Mutating a minibinder against an archaeal rubrerythrin domain

The target is a rubrerythrin diiron-binding domain-containing protein from Archaea.

Target sequence: MVEIRTSDELLTFLQKALEIEASFESMSQWESYINIKKDEFRDVVSELISESEKHKAMVEELISKVKVNHQWQMPSIRPREFDFKNKTEFEIMMELSKYEKLAYDIYKNIYDALKKSDLTNLVREGDSGLFFSTLELLINDESDHQSKIARYVGKVERIR

Starting binder sequence: QGLSEEEIWHMVRIAVILIFFLYGSDPEEAIEALKEILEEMEEAGLPSEEARELVEEAIEEYEELAEEEEAEQ

A model of the two together, with the target as the first chain:
């Protein structure tokens, strides 16, 4: 059982979530490769990019609600650069599946840890309800993404 | 730089929790990530015995989980 004890812990975890979402958003640099693919592959990847933009804004809002120690400095994010060149659609989807699991796991674990934590020194007074409801939306969205990728992967394996 | 032992312990604790948050359902990946932390600590010459023990205890817990999963097969 893990509880979050300090706001710099919570900010570090949220910053990692932000980095994961920025990584999905960076896939937009491959738009020309994505657009020539089969409709289902293109549709899944395009949705992940669009959702990552929304999720970045949601995580940034969560960060803004954390009580910040003036001494703490937010580290720079370093998004992962996906490489679509020389990979099959299946290989790309398997890689994306692993990364979506990281997104789901971090949101779910932050949520579960916060439920066991003293929020008095972590989240601004009056914001805890919105904090939990935002995490619930993020968790549900990531669960949906995992299901969509799993359906795509299952179809490709059966047809082959 | 000149980090105190307390600062090192705090940083390592955060990293251990982050690894649990990211890889807690995959003991083998969690173990790999934790071993990387140990390697970084040794390369930096960081002498915090408590921080080292924190990482080693986490590795042992994941090794037990990995053995239980194999036994269920």
């Amino acid at each position: 059982m893990v509880e979050i004890r300090t706001s710099d812990e919570l900010l570090t975890f949220l910053q990692k979530a932000l980095e994961i979402e920025a990584s999905f958003e960076s896939m937009s640099q491959w738009e020309s490769y994505i657009n020539i693919k089969k409709d289902e592959f293109r549709d899944v990847v395009s949705e992940l990019i669009s959702e990552s933009e929304k999720h970045k804004a949601m995580v940034e809002e969560l960060i803004s609600k954390v009580k910040v120690n003036h001494q703490w400095q937010m580290p720079s994010i370093r998004p992962r650069e996906f490489d679509f060149k020389n990979k099959t659609e299946f290989e790309i989807m398997m890689e994306l599946s692993k990364y979506e699991k990281l997104a789901y796991d971090i949101y779910k674990n932050i949520y579960d840890a916060l439920k066991k934590s003293d929020l008095t020194n972590l989240v601004r007074e009056g914001d805890s309800g919105l904090f939990f409801s935002t995490l619930e939306l993020l968790i549900n969205d990531e669960s949906d993404h995992q299901s969509k990728i799993a359906r795509y992967v299952g179809k490709v394996e059966r047809i082959r | 730089q000149g980090l105190s032992e307390e600062e090192i312990w705090h940083m390592v604790r955060i990293a251990v929790i982050l690894i649990f948050f990211l890889y807690g359902s995959d003991p083998e990946e969690a173990i790999e990530a934790l071993k990387e932390i140990l390697e970084e600590m040794e390369e930096a010459g960081l002498p915090s015995e408590e921080a080292r023990e924190l990482v080693e205890e986490a590795i042992e817990e994941y090794e037990e989980l990995a053995e239980e999963e194999e036994a269920e097969q």

All structures here are computed rather than measured, as is every verdict on whether a mutation helps, harms or leaves binding alone.

The first design makes L3P and I14A in the binder. Leu3 is a loop residue with no lasting contact, while Ile14, in the first helix, lies against target Glu9 and Thr12. Predicted affinity is essentially unchanged, and the starting binder remains the template. The pose shifts, Pro3 stays clear of the target, and Ala14 keeps only Thr12, so the full bulk of isoleucine seems dispensable here.

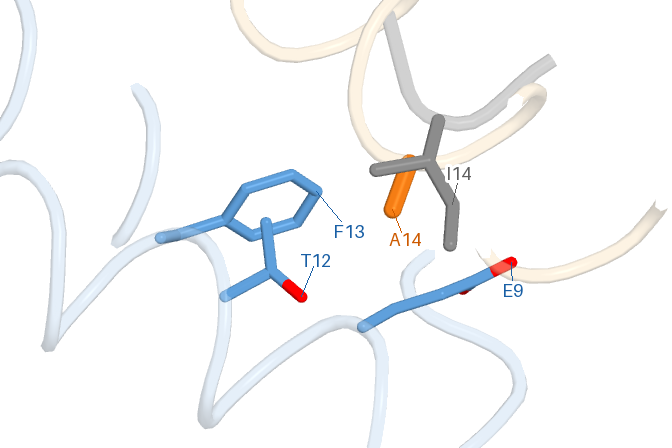
I14A near target Glu9, Thr12 and Phe13, with the old side chain in gray, the new one in orange and target residues in blue. Here and below, any dashes link polar atoms that lie close in one sampled model; the discussion ignores those that don't recur across predictions.

Next come I17V, F21L and L22Y, all in the first helix. Ile17 touches target Val2 and Phe13. Phe21 shares those partners, reaches target Ile110 and Ala113, and both contacts Asn109 and makes a backbone hydrogen bond to it. Leu22 meets target Lys16, Leu102 and Ile106. The modelled interaction gets much weaker, with no reliable binding arrangement. Shrinking two hydrophobic residues while enlarging a third probably spoils the fit.

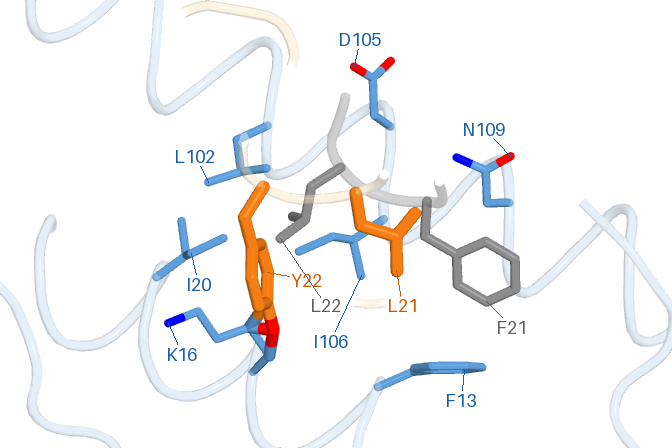
F21L and L22Y among target Phe13, Lys16, Leu102, Ile106 and Asn109.

Q1S alters the binder's free N-terminus, and I17Q replaces the side chain resting on target Val2 and Phe13. This design is far inferior by the score and cannot be placed with confidence. Glutamine is the likelier culprit, since a nonpolar patch offers its amide no hydrogen bonds to replace those with water.

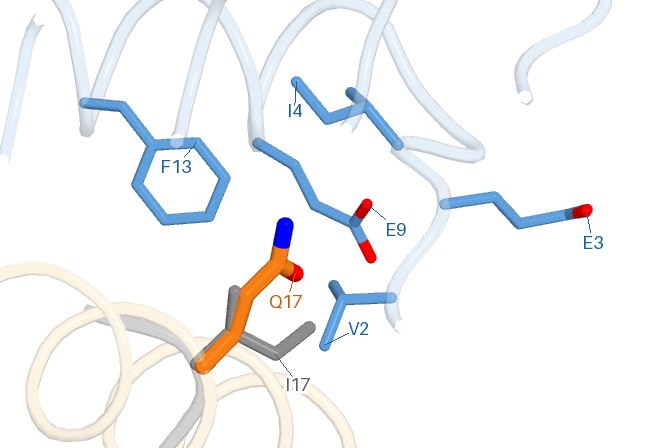
I17Q, overlaid on the template's pose, near target Val2, Glu9 and Phe13.

The following design combines L3P, E7Q and A15L, none at a position in steady contact with the target. Predicted affinity rises, and this becomes the template. The new side chains make no steady contacts either, so the interface does not explain the gain. Removing a negative charge near acidic target residues might help, but that is conjecture.

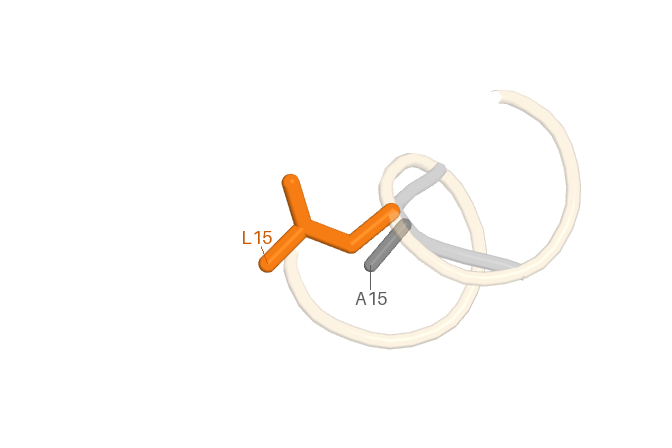
A15L, with no target residue close enough to be drawn.

L18Y, F20L and F21Y follow. Leu18 sits against target Phe13 and Lys16, Phe20 against target Val2, and Phe21 against the target patch from Val2 and Phe13 to Asn109 and Ile110. The mutations are predicted to destabilize the complex severely, leaving no dependable pose. The tyrosines may bring bulk and hydroxyl groups that this surface cannot accommodate.

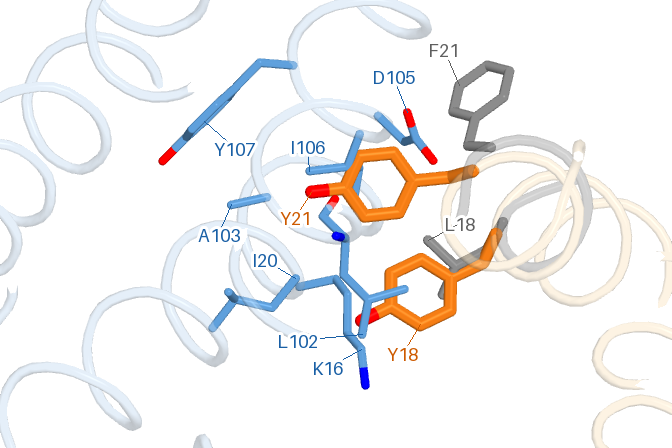
F21Y and L18Y, overlaid on the template's pose, near target Lys16, Leu102, Asp105 and Ile106.

Q1S and I17Q return with I8V. Of the original residues, only Ile17 engages the target, at Val2 and Phe13. Predicted affinity falls sharply and the binder's placement is uncertain, again suggesting that position 17 needs to be nonpolar.

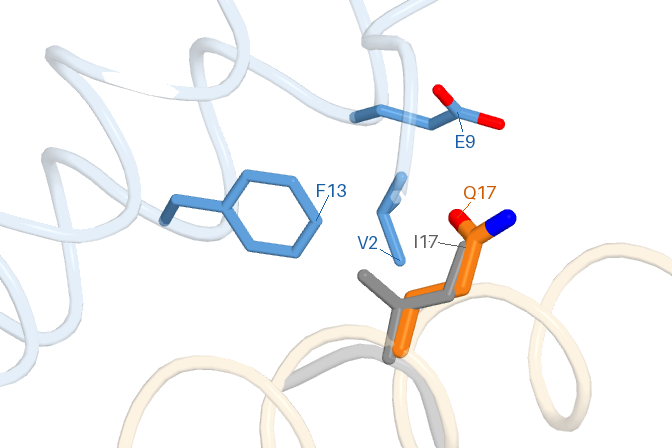
I17Q, overlaid on the template's pose, beside target Val2, Glu9 and Phe13.

Another design pairs Q1S with D26F, at loop positions that make no regular contact with the target. The modelled interaction weakens greatly. Phe26 settles against target Lys101, but the pose moves and binder Ser25 loses its hydrogen bond to that lysine. Aspartate often stabilizes the turn leading into a helix, so its removal may cost more than the ring gains.

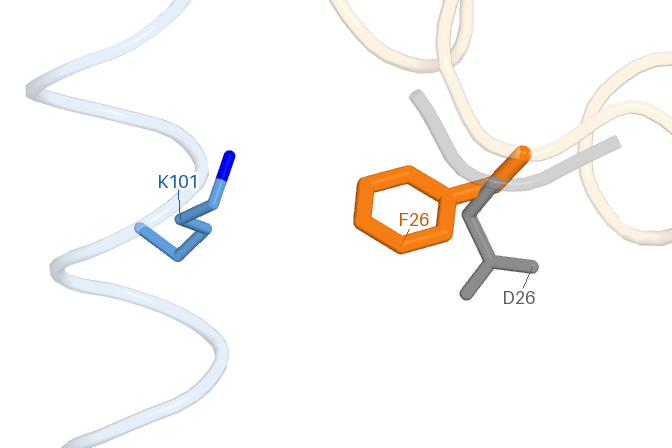
D26F beside target Lys101.

I14T and L18R replace residues that lie on target Glu9 and Thr12, and on target Phe13 and Lys16, respectively. The result is far inferior by the score, with no trustworthy pose. Since position 14 has tolerated alanine, suspicion falls more on Arg18, which would put a positive charge between an aromatic ring and a lysine.

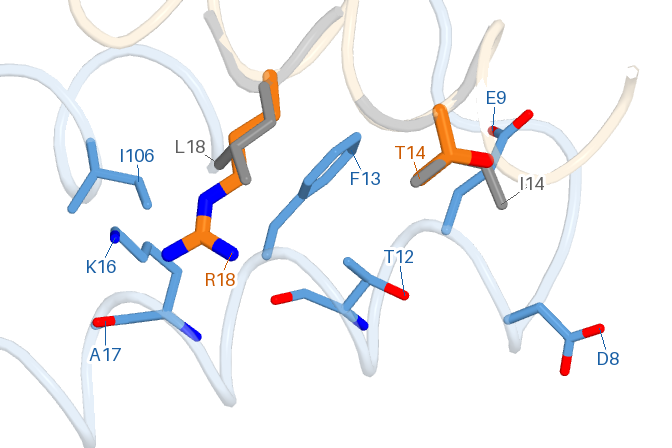
L18R and I14T, overlaid on the template's pose, near target Glu9, Thr12, Phe13 and Lys16.

With I14R and F21M, the residues changed are the isoleucine on target Glu9 and Thr12 and the phenylalanine on target Val2, Phe13, Asn109 and Ile110. Predicted affinity drops steeply, and no convincing complex forms. Arginine could in principle pair with Glu9, but it may be too long here, and flexible methionine may substitute poorly for a flat ring.

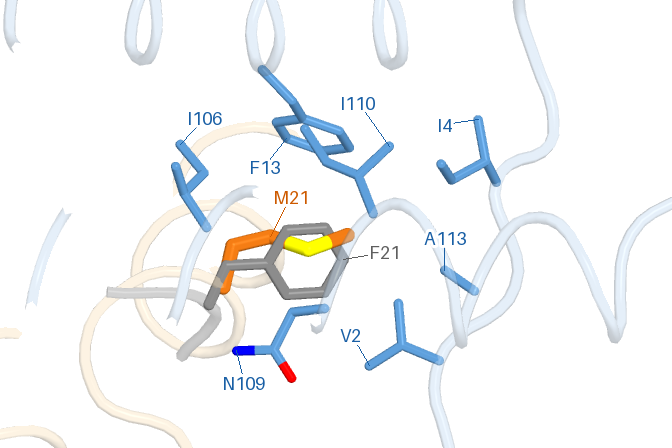
F21M among target Val2, Phe13, Ile106, Asn109 and Ile110.

M11T, L18I and A33D are tried together. Leu18 contacts target Phe13 and Lys16, while Met11 and the second helix's Ala33 have no stable target partner. The set is predicted to destabilize the complex greatly, and the pose is unresolved. The contacts offer no clear cause, though aspartate is a much poorer helix former than alanine.

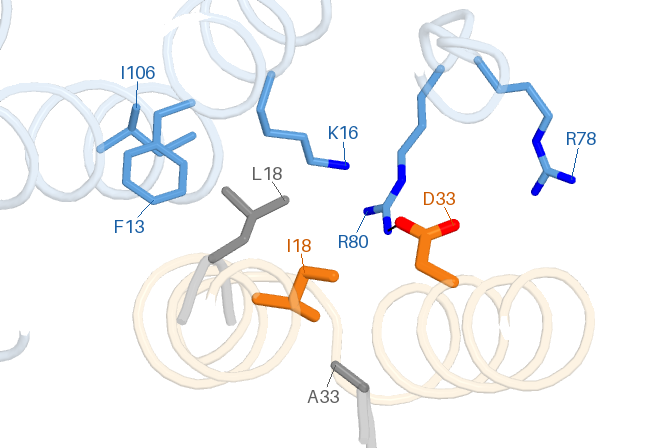
L18I and A33D with target Phe13, Lys16, Arg78 and Arg80.

L18I is then combined with Q1S and S25D. Gln1 is free, Leu18 lies on target Phe13 and Lys16, and the loop residue Ser25 hydrogen bonds to target Lys101. The modelled interaction gets much stronger, making this the new template. Ile18 keeps its partners, Ser1 grazes target Trp72, and Asp25 has no steady contact. The binder shifts so that its Pro3 meets target Trp72, and its His10 rests on target Thr6 and hydrogen bonds to Glu9. Meanwhile binder Phe20 leaves target Val2, and Phe21 gives up target Ile110 and the hydrogen bond to Asn109. The gain probably comes from this reseating, which cannot be assigned to one mutation.

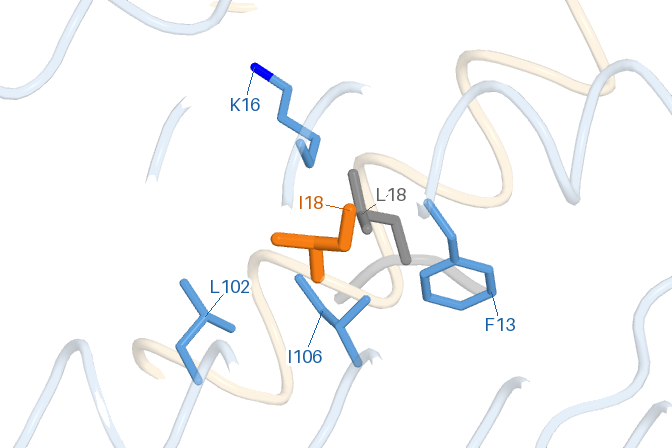
L18I among target Phe13, Lys16, Leu102 and Ile106.

I14R, I18Y and F21M are made on this template. Ile14 now touches target Glu9, Thr12 and Phe13, Ile18 touches target Phe13 and Lys16, and Phe21 spans target Val2, Phe13, Leu102, Asp105 and Asn109. Predicted affinity falls a long way, with no credible pose. All three substitutions have appeared in weaker designs, and the shifted interface seems no more accommodating.

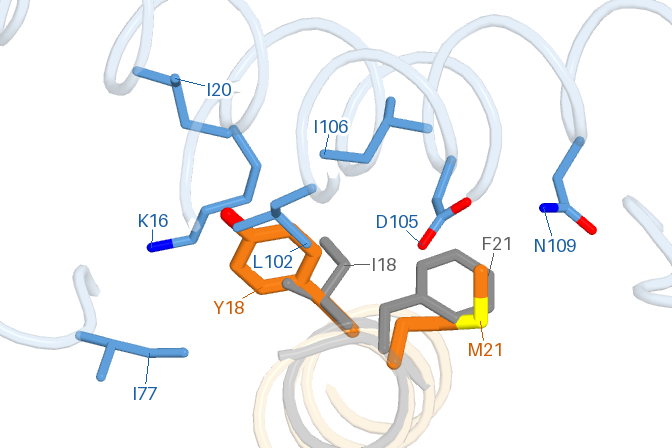
F21M and I18Y, overlaid on the template's pose, near target Lys16, Leu102, Ile106 and Asn109.

The next set is R13F, F21A and E36S. Arg13 forms a salt bridge with target Glu9, hydrogen bonds to the backbone of target Glu3 and lies against the like-charged target Arg5. Phe21 covers the target patch around Phe13 and Leu102, and Glu36 brushes target Ile77 and Arg78. By the score the design is greatly inferior, and its placement is unreliable. It probably loses a polar anchor and a hydrophobic one at once.

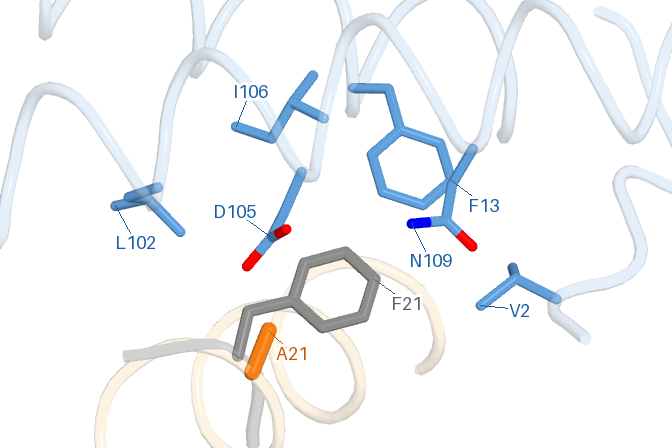
F21A, overlaid on the template's pose, among target Val2, Phe13, Leu102 and Asn109.

Q7R, R13K and F21V change Gln7, which now hydrogen bonds to target Asp8 and touches Trp72, along with the arginine on target Glu3 and Glu9 and the ring on target Phe13 and Leu102. The modelled interaction is much weaker, without a well-defined pose. Lysine keeps the charge but may not reproduce arginine's hydrogen bonds, and valine has little of phenylalanine's reach.

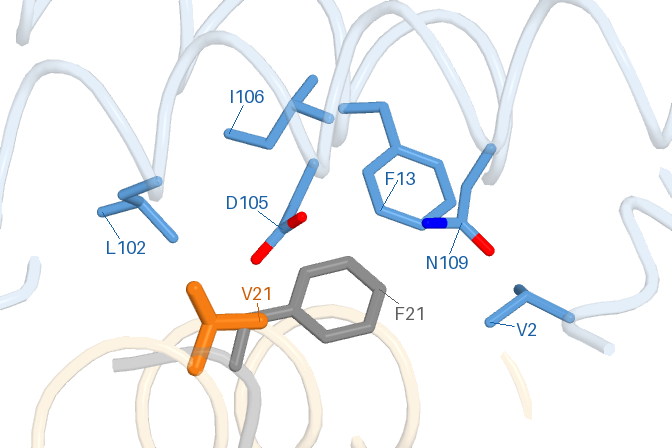
F21V, overlaid on the template's pose, among target Val2, Phe13, Leu102 and Asn109.

Then come R13E, L15E and L22M. Arg13 holds target Glu3 and Glu9, Leu15 now lies on target Thr12, Lys16 and Met74, and Leu22 on target Lys98, Tyr99 and Leu102. These are predicted to destabilize the complex substantially. Glu15 makes a salt bridge with Lys16, but Glu13 disengages and Met22 retains only Leu102. Binder Gln7, His10 and Phe21 also lose target Trp72, Thr6 and Val2, respectively. Repulsion between Glu13 and target Glu9 plausibly adds to the lost packing.

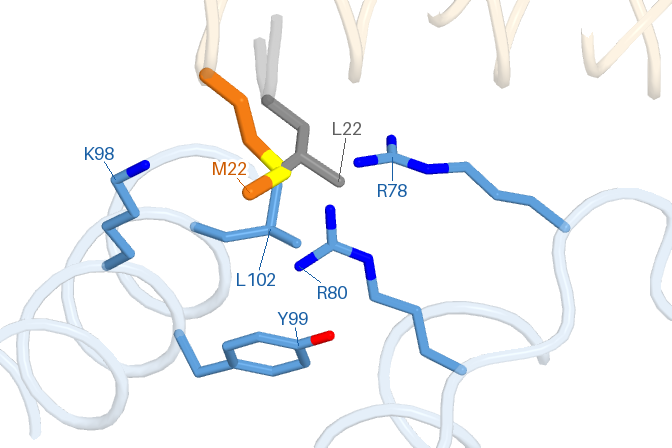
L22M near target Lys98, Tyr99 and Leu102.

M11T is paired with E36F. Met11 now rests on target Trp72 and Met74, while Glu36 only skims target Ile77 and Arg78. The design is superior by the score and becomes the template. Thr11 keeps both partners and adds a hydrogen bond to target Thr12, and Phe36 lies against target Ser76 and Arg78. Target Trp72 trades binder Gln7 for binder Leu46. Both the new hydrogen bond and the ring's broad contact with the target loop may contribute.

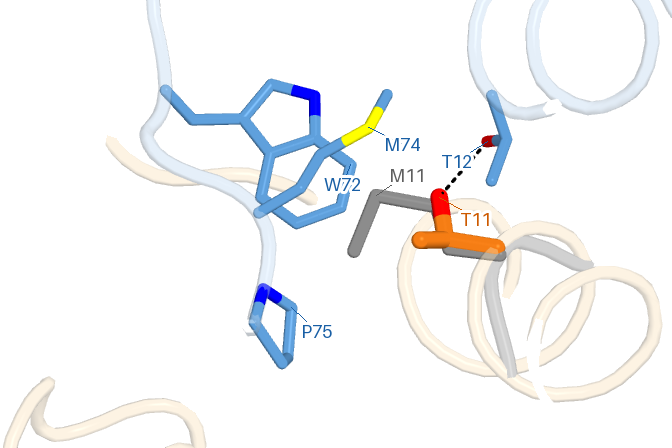
M11T beside target Thr12, Trp72, Met74 and Pro75.

D26F and A33D alter a loop residue and a second-helix residue, neither steadily touching the target. Predicted affinity falls markedly. Asp33 forms a salt bridge with target Arg80 and Phe26 grazes target Lys98, but binder Arg13 loses its packing against target Arg5 and Glu9, and Ile18 loses target Ile106. These peripheral changes appear to loosen the central helix.

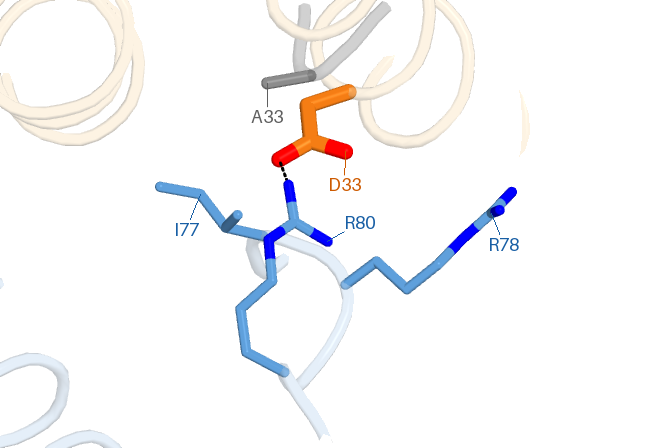
A33D near target Ile77, Arg78 and Arg80.

D26F and A33D are also tried with K35E, another position without a steady target contact. The modelled interaction gets weaker, though less drastically, and the template stands. Asp33 touches target Ile77 and pairs with both Arg78 and Arg80, while Phe26 and Glu35 stay free. Binder Leu15 loses target Lys16, and Ile18 again loses Ile106. K35E seems to soften the penalty indirectly, but the salt bridges evidently fail to compensate for the lost packing.

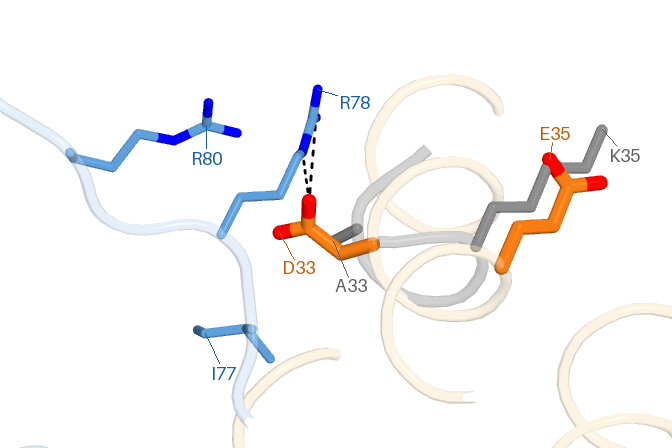
A33D and K35E near target Ile77, Arg78 and Arg80.

The best design overall is the template completed by M11T and E36F, which also carries Q1S, L3P, E7Q, A15L, L18I and S25D. It has a confidently modelled interface and is far superior to the starting binder by the score.

Final binder sequence: SGPSEEQIWHTVRILVIIIFFLYGDDPEEAIEALKFILEEMEEAGLPSEEARELVEEAIEEYEELAEEEEAEQ

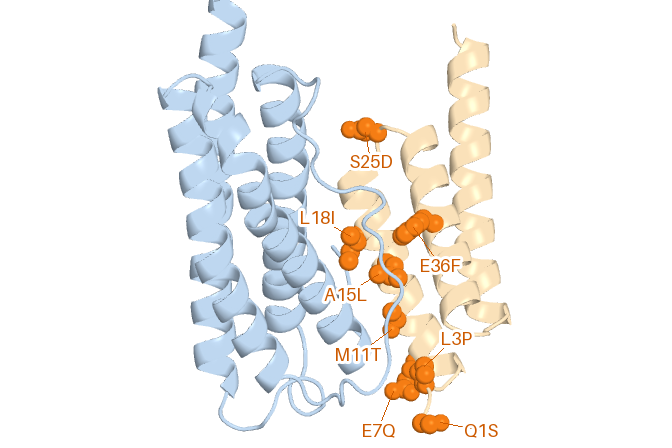
The whole final complex, with the target in pale blue, the binder in pale orange and side chains that differ from the start as orange spheres.

For this target, the predictions favor a hydrophobic stripe along the binder's first helix. Ile14, Leu15, Ile17, Ile18, Phe21 and Leu22 cover the target surface around Val2, Thr12, Phe13, Lys16, Leu102 and Ile106. Aliphatic side chains suit most of this stripe, with some latitude in size at 14, and phenylalanine suits 21. Every replacement of Phe21 accompanies a large predicted loss, although none is made alone.

Beside the stripe, the predictions favor hydrogen-bonding residues: Arg13 for target Glu3 and Glu9, His10 for Glu9, and Thr11 for Thr12. The target loop from Trp72 to Arg80 supplies a second surface, met by binder Pro3, Leu46, Ile37, Glu40 and an aromatic ring at 36, with binder Glu29 pairing with Arg80.

The predictions disfavor glutamine at binder position 17, tyrosine or arginine at 18, loss of Arg13, phenylalanine at 26 and aspartate at 33, all judged in combination with other mutations. An added salt bridge is not enough to raise predicted affinity when the first helix loses its close fit.